A binder for this site has to solve a mixed chemical problem: the surface combines oily side chains, charged groups and loops with exposed backbone. Covering the oily parts releases water, but any polar group buried along the way needs a new partner. The target is a calcineurin-like phosphoesterase domain-containing protein from Sulfolobaceae, and the binder is a helical miniprotein of 63 residues. Every structure here is a computed model, and every binding outcome is a prediction drawn from such models.

Target sequence: MAIMALITRLPCENSLIEKINSLNVDYVVGLGDVECPQFLRDFYGILGEMDNITTMKYLKNTGKLIESSFLTFSTNFSNITITHFPPRLEYGSLIVRNQILTNSPKIVFHGHSEVQKIYNLGLTKIVSIGSGEKGYYVIYDSNMNEIILKRSSH

Starting binder: MTKEEIVERMIEAYVKAREENPGGEYAASDEEIFEYYKSRIAFYAKELGLDAEAAKKELEKVR

This is the structural model for those sequences.
Amino acid sequence: MAIMALITRLPCENSLIEKINSLNVDYVVGLGDVECPQFLRDFYGILGEMDNITTMKYLKNTGKLIESSFLTFSTNFSNITITHFPPRLEYGSLIVRNQILTNSPKIVFHGHSEVQKIYNLGLTKIVSIGSGEKGYYVIYDSNMNEIILKRSSH
Amino acid sequence: MTKEEIVERMIEAYVKAREENPGGEYAASDEEIFEYYKSRIAFYAKELGLDAEAAKKELEKVR
Repeated sequence: MAIMALITRLPCENSLIEKINSLNVDYVVGLGDVECPQFLRDFYGILGEMDNITTMKYLKNTGKLIESSFLTFSTNFSNITITHFPPRLEYGSLIVRNQILTNSPKIVFHGHSEVQKIYNLGLTKIVSIGSGEKGYYVIYDSNMNEIILKRSSH
Repeated sequence: MTKEEIVERMIEAYVKAREENPGGEYAASDEEIFEYYKSRIAFYAKELGLDAEAAKKELEKVR
């Protein structure tokens, strides 16, 4: 049971990092393309397509790398998936789309896309985090099964 | 950004990483850099529904 800040596409900019570090959460979870994760509190994450080898080595050597391209885990109320690409035929992951249609997880969070929104695929709620560069992030409270869409000022 | 543009950007990122490899503790050899990007490009090409072998061949052209 945890409160998480979900981020993706975050450049290594002091103001953005300071905002994320100020959040009252248990973990910061990266959904790929997060630069300078060494400056983020309590960070764990998957890789995205633009993450360089230095970032990968840092995350792996410090035990902060989620080594799967996607991860499904259960809470008391939901099966939750995190992944990088959206589950769309034209724009994203066929593999994750097929997993969603087969397994019907309750919630899927994805990165990569610049637009923050919630939409559906079958019975599954899909949450696009939005680009961290534009100040977007998402808070997920697993105790209350609550999704909060957020944007820092910039 | 199209799926093909994603692969093109990853190839460009490989070239940049090779050119900017400064040495030191977290530095990677030219071979490590190539193998990292080859593996990543093949994986993401497959995830995106692209031809992973074709994507790897495009990477080889700039090695």

At the start, the binder's first helix lies against target Glu49, Phe85 and Tyr91, and the following loop meets target Lys57. Its second helix runs from target Lys57 and Ile53, across the loop from Leu47 to Asn52, to Phe85 and Ser93. Each trial alters the best design so far and is compared with it.

Trial 1 combines M10L and F43M, with predicted binding essentially unchanged. Binder Leu10 rests on target Glu49 as the methionine did, while Met43 only grazes target Ser69, where the phenylalanine packed. Both swaps keep a hydrophobic side chain, which may be all these positions need. Neither is kept.

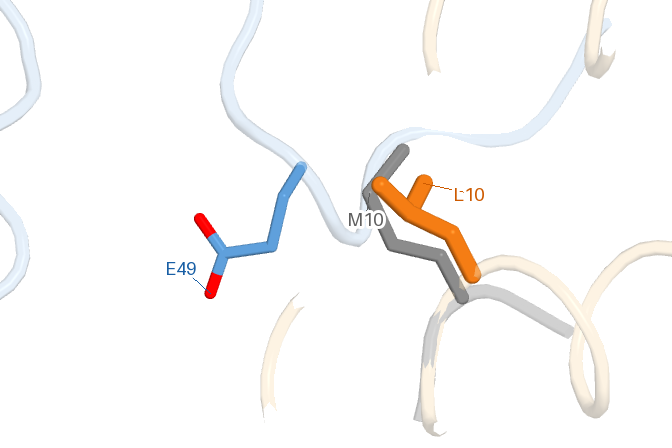
M10L beside target Glu49, with the old side chain gray, the new one orange and the target blue. Each close-up shows one of several predicted models, with close polar atoms joined by dashes; some don't hold up in repeat predictions, and the text doesn't count them.

In trial 2, Y44R and L48V also leave predicted binding about where it was. Binder Tyr44 hydrogen-bonded to the backbone of target Leu47 and packed on Gly48, Glu49 and Phe85. Arginine keeps the Phe85 contact and bonds instead to the backbone of target Tyr91 and Gly92. The shorter Val48 loses the leucine's packing on target Phe85 and Gly92. Gains and losses may cancel, and the starting design stays.

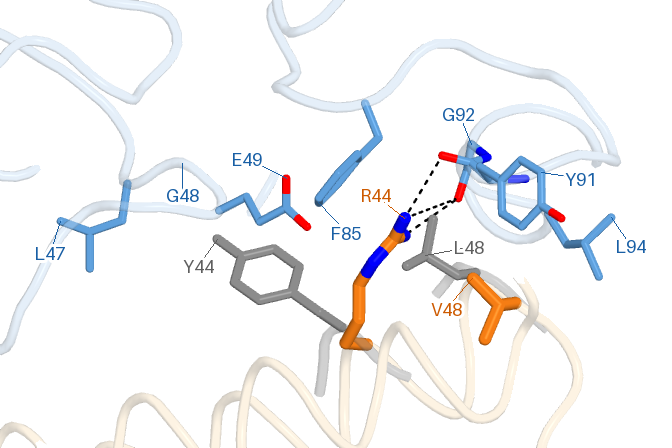
Y44R and L48V near target Leu47, Phe85, Tyr91 and Gly92.

Trial 3 makes a single change, R40Q, and is predicted to boost binding. Binder Arg40 gave a hydrogen bond to the backbone of target Gly48, whereas glutamine merely brushes Leu47 and Gly48. Elsewhere, binder Ile33 replaces Ala28 against target Ile53, and the backbone of binder Glu47 bonds to target Ser93. The local contacts do not explain the gain, though removing a long, charged side chain may let the helix settle better. R40Q is carried forward.

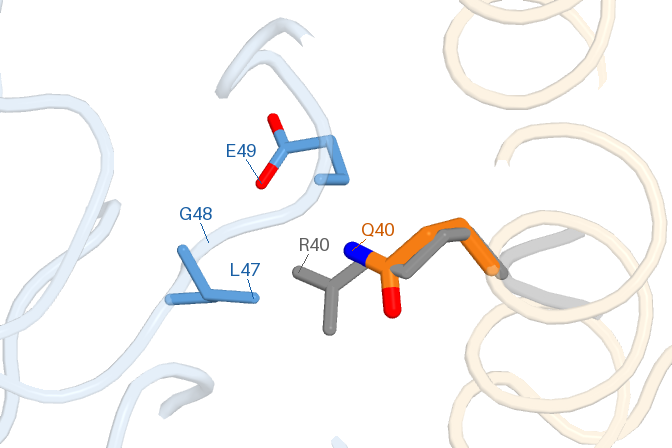
R40Q beside target Leu47, Gly48 and Glu49.

Trial 4, I33E, is predicted to diminish binding sharply, and the model no longer places the binder with confidence. Binder Ile33 lay against target Ile53, one hydrocarbon on another. A carboxylate there would probably shed water without finding a partner, and might also disturb the binder's own packing.

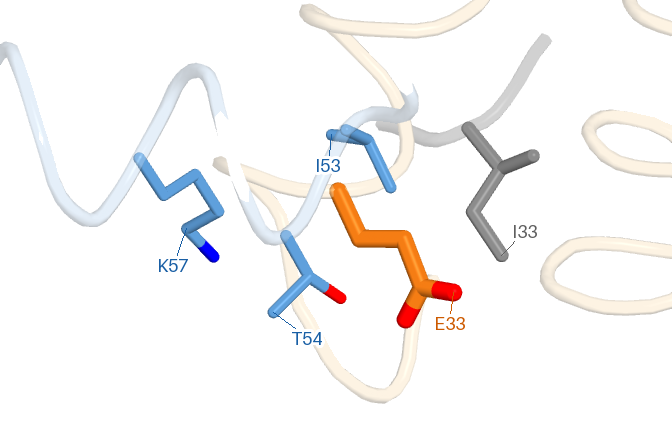
I33E laid onto the earlier design's pose, near target Ile53, Thr54 and Lys57.

With E32Y in trial 5, predicted binding falls steeply, and again no reliable complex emerges. Binder Glu32 formed a salt bridge with target Lys57. Tyrosine is neutral and much bulkier, so the lost charge pair is a likely cause, perhaps compounded by crowding.

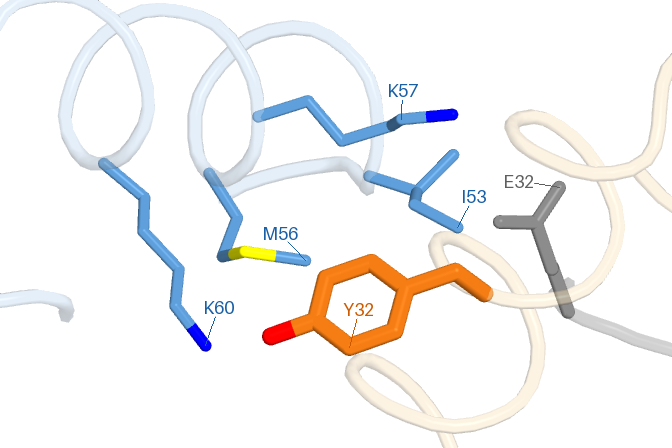
E32Y laid onto the earlier design's pose, near target Ile53, Met56, Lys57 and Lys60.

Trial 6 brings together A27R, E32Q and L48A, which are predicted to diminish binding greatly and leave the binder's position uncertain. The backbone of binder Ala27 bonded to target Lys57, so Arg27 would put a positive charge near another. Gln32 keeps the shape of glutamate without its charge, and Ala48 is probably too short to reach target Phe85 and Gly92. Any of these could be responsible.

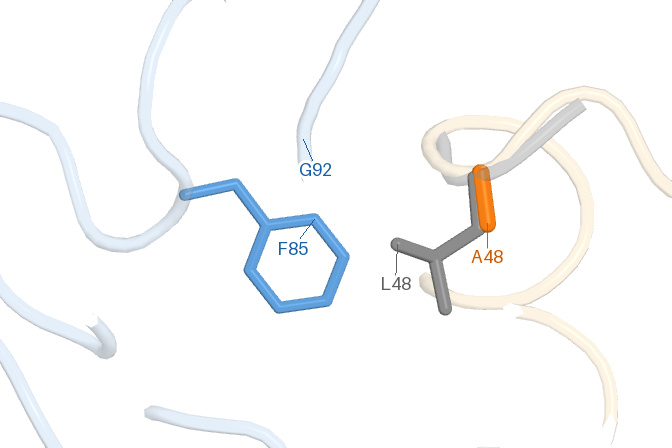
L48A beside target Phe85 and Gly92.

Y37H and F43Y, in trial 7, bring a large predicted loss of binding, with no dependable bound structure. Binder Tyr37 had only light contact with target Asp51, Asn52 and Ile53, and Phe43 packed on target Ser69. Both replacements are more polar rings, which may be costly to bury, but their effects cannot be separated.

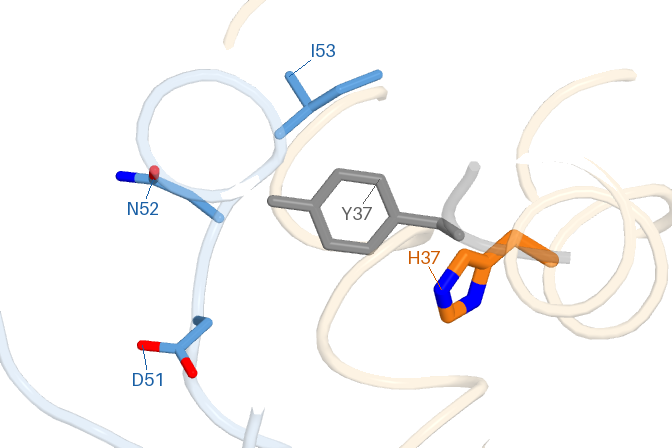
Y37H near target Asp51, Asn52 and Ile53.

Trial 8 tests Y37F alone, and it is predicted to diminish binding. Without the hydroxyl, the ring still skims target Asp51 and Asn52 but no longer Ile53. Binder Ile33 also leaves target Ile53, Ala28 returns to it, and the backbone bond from binder Glu47 to target Ser93 disappears. Tyr37 may therefore help position the helix, despite touching the target so lightly. The R40Q design remains the best so far.

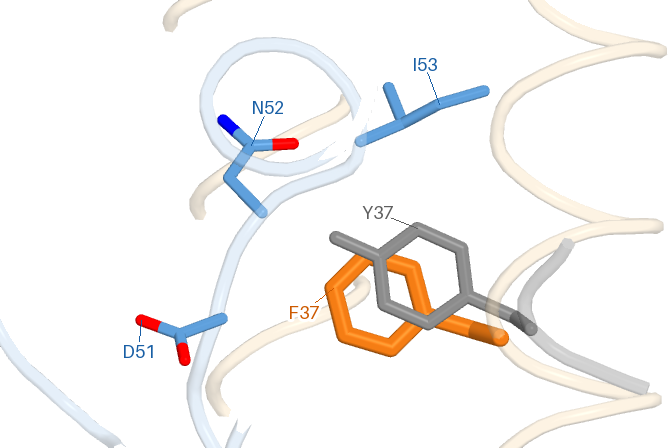
Y37F near target Asp51, Asn52 and Ile53.

For trial 9, M10R and Y36L are predicted to diminish binding severely, and the model finds no convincing placement. Binder Tyr36 hydrogen-bonded to the backbone of target Asp51 while packing on Asn52, Ile53 and Met56. Leucine can offer neither that bond nor the broad ring. Arg10 might seem a good partner for target Glu49, but it replaces a hydrophobic methionine and could share the blame.

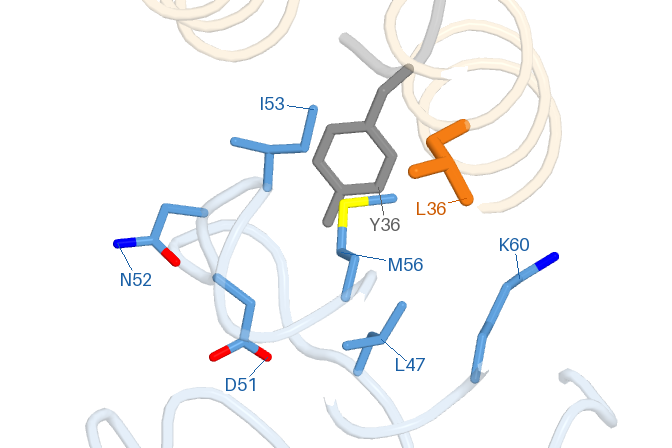
Y36L among target Asp51, Asn52, Ile53 and Met56.

Trial 10 introduces K3P, A17D and Y44F, a combination predicted to boost binding. Binder Ala17 had no lasting contact, whereas Asp17 hydrogen-bonds to the backbone of target Ile53, presumably accepting from its amide NH. Pro3 gives up the lysine's bond to the backbone of target Leu89 and its contact with Glu90, but still packs on Tyr91, now joined by binder Thr2. Phe44 loses the bond to target Leu47 and keeps the ring's packing. The new aspartate bond is an appealing explanation, though no change is isolated. All three are carried forward.

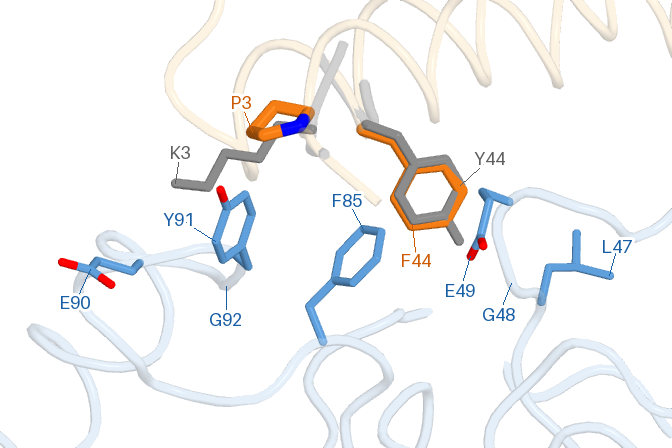
Y44F and K3P near target Leu47, Glu49, Phe85, Glu90 and Tyr91.

In trial 11, D17L, F43A and L48Y are predicted to diminish binding by a wide margin. Binder Leu17 cannot make the aspartate's bond to target Ile53, and Ala43 falls short of target Ser69. Tyr48 adds target Tyr91 to the leucine's contacts, yet binder Phe44 loses target Gly48 and Ile33 loses Ile53. The larger ring evidently does not make up for the losses, and may contribute to them.

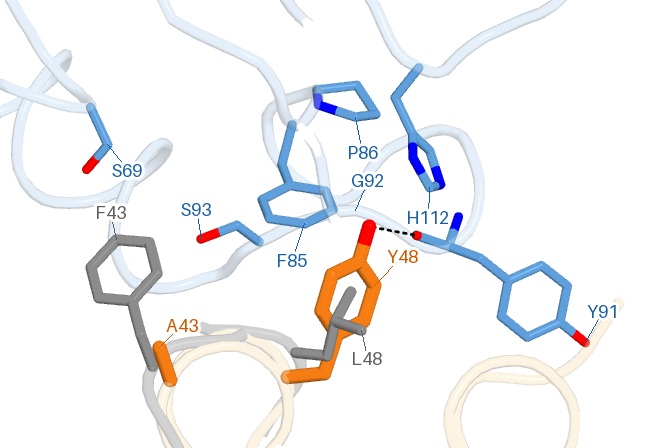
L48Y and F43A near target Ser69, Phe85, Tyr91 and Gly92.

Predicted binding drops in trial 12, which joins I6S, E47Y and L48F. Binder Ser6 loses the isoleucine's packing on target Glu49 and Phe85. Tyr47 spreads onto target Ile95 and Val96, but bonds to Ser93 through its backbone in place of the glutamate's hydrogen bond. Phe48 reaches target His112, while binder Thr2 and Pro3 come off target Tyr91. The added aromatic surface may come at the expense of seating the first helix.

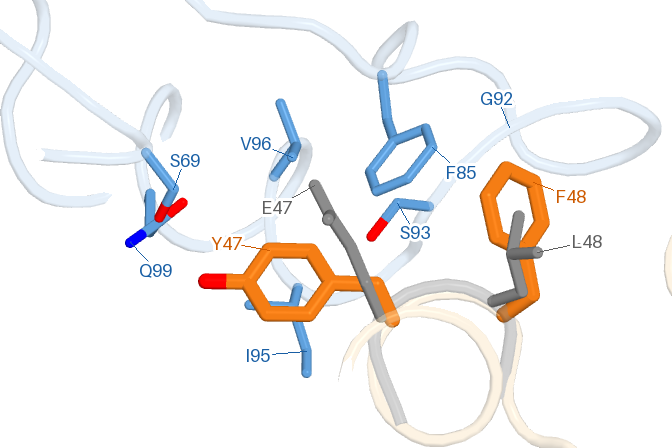
E47Y and L48F near target Phe85, Gly92, Ser93, Ile95 and Val96.

Trial 13, with R9W, Y26F and F44Y, is predicted to diminish binding. Binder Trp9 packs on target Met50 as the arginine did. Phe26 keeps target Lys57 and Tyr58 but loses Asn61, and Tyr44 regains its bond to the backbone of target Leu47. Restoring that bond is not enough, and these modest contact shifts do not identify the cause of the decline.

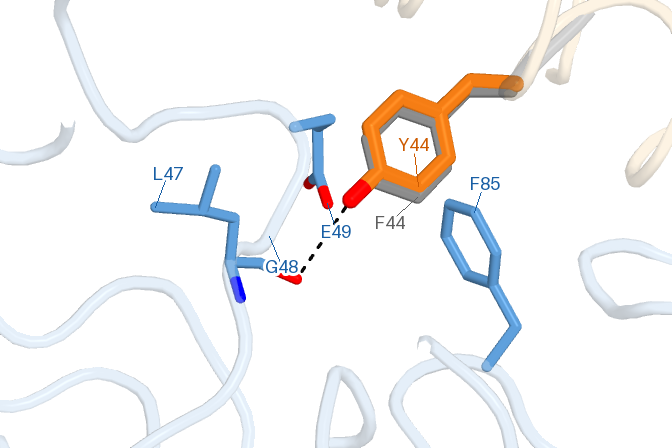
F44Y beside target Leu47, Gly48, Glu49 and Phe85.

E32D and F44S make trial 14, and binding is predicted to hold roughly steady. Binder Asp32 preserves the salt bridge with target Lys57. Since tyrosine and glutamine here both accompanied large losses, charge seems to matter more than length. Ser44 touches only target Phe85, giving up Gly48 and Glu49, so a ring appears dispensable at this position. The design from trial 10 stays.

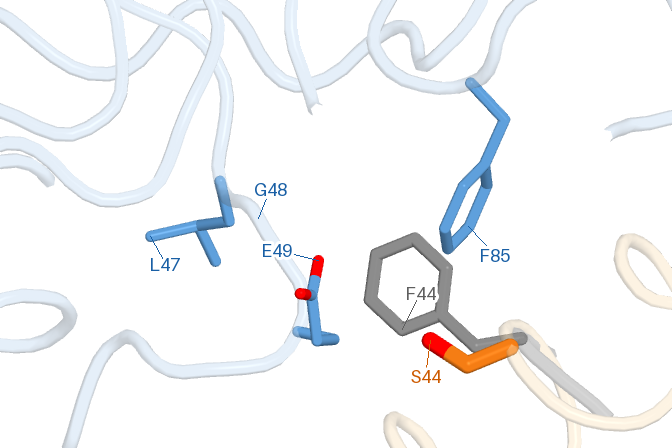
F44S beside target Leu47, Gly48, Glu49 and Phe85.

Trial 15 combines I6A, R9M and Y36F, and the set is predicted to diminish binding. Binder Ala6, like serine earlier, fails to reach target Glu49 and Phe85. Met9 maintains the contact with target Met50. Phe36 keeps the ring's packing but cannot bond to the backbone of target Asp51. Either the gap at position 6 or the missing hydroxyl could account for the result.

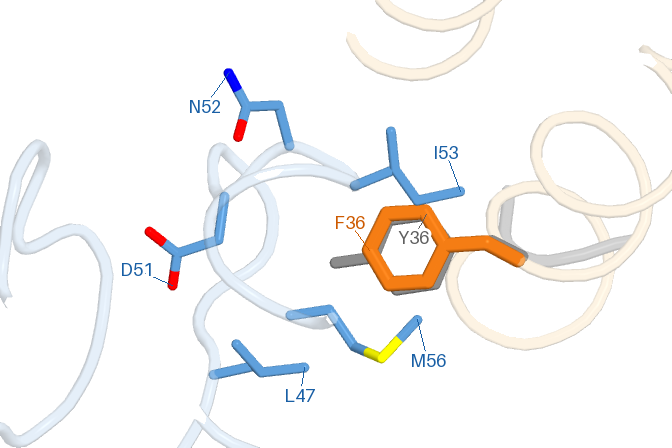
Y36F among target Asp51, Asn52, Ile53 and Met56.

On its own in trial 16, E47L lowers predicted binding. The binder's new leucine packs on target Phe85 and Ile95 and bonds to Ser93 through its backbone, but has no carboxylate to offer that serine. Binder Thr2 and Pro3 leave target Tyr91, much as they did in the tyrosine variant, and binder Leu48 loses target Gly92. A polar partner for Ser93 seems more useful here than extra hydrophobic surface.

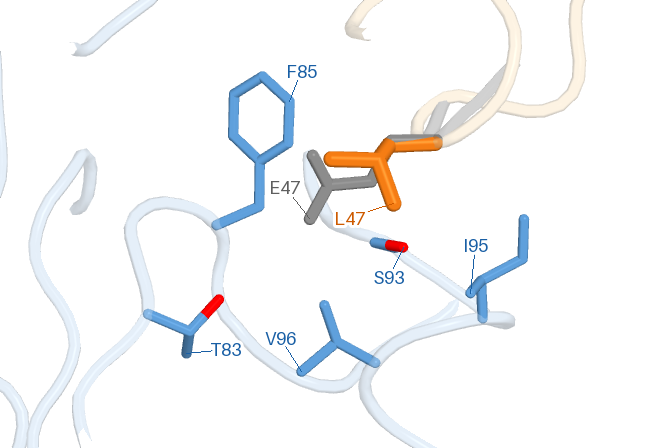
E47L near target Phe85, Ser93, Ile95 and Val96.

Trial 17 pairs A13G with F43L and is predicted to boost binding. Binder Gly13 gives up the alanine's faint contact with target Met50, and Leu43 packs on target Ser69 as phenylalanine did. Binder Ile6 now reaches target His112, and Asp17 packs on target Ile53. Binder Glu47 leaves target Phe85 and forms a backbone-to-backbone hydrogen bond with Leu94. The smaller side chains may let both helices sit closer, though neither change can be credited alone. Both are kept.

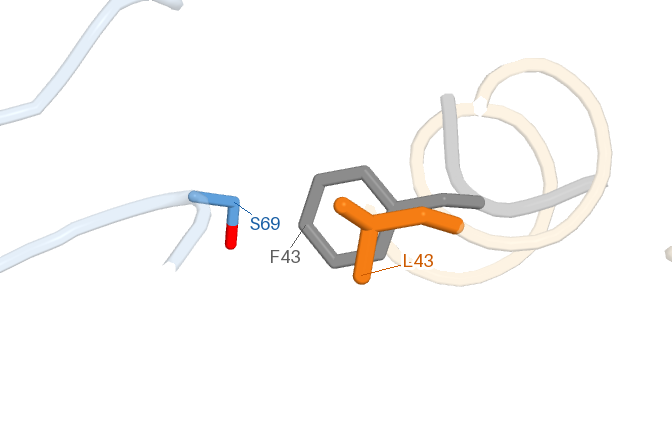
F43L beside target Ser69.

This design is the best overall. It carries K3P, A13G, A17D, R40Q, F43L and Y44F, forms a confidently modelled interface, and is predicted to bind far better than the start.

Final binder: MTPEEIVERMIEGYVKDREENPGGEYAASDEEIFEYYKSQIALFAKELGLDAEAAKKELEKVR

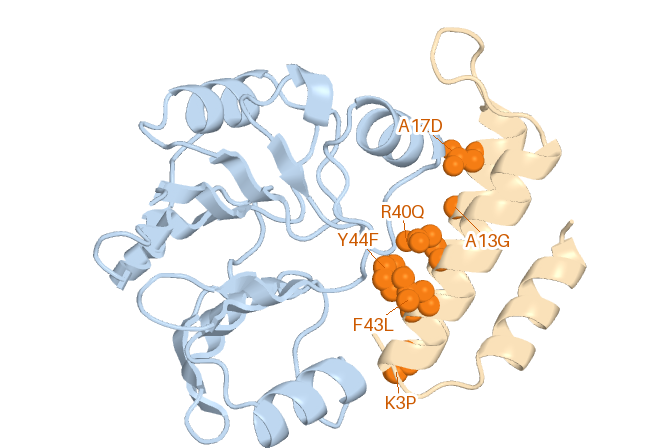
The final complex, with the target pale blue, the binder pale orange and the side chains that differ from the start as orange spheres.

For this target, the predictions favor hydrophobic packing held in place by well-chosen polar partners. Target Lys57 wants an acidic side chain at binder position 32, and target Ser93 prefers glutamate at 47 to leucine. Around target Ile53, the favored arrangement is isoleucine at 33 and tyrosine at 37. With less certainty, because they were changed only in groups, it includes tyrosine at 36 and aspartate at 17, both bonding to the target's backbone.

Grouped changes also point to medium-sized aliphatic side chains at binder positions 6 and 48, against target Phe85, and at 43, against target Ser69. Glutamine is preferred to arginine at 40, while position 44 appears tolerant. The predictions argue against putting a charge at 33, removing the charge at 32, trimming position 6, or adding large rings at 47 and 48 simply to cover more surface.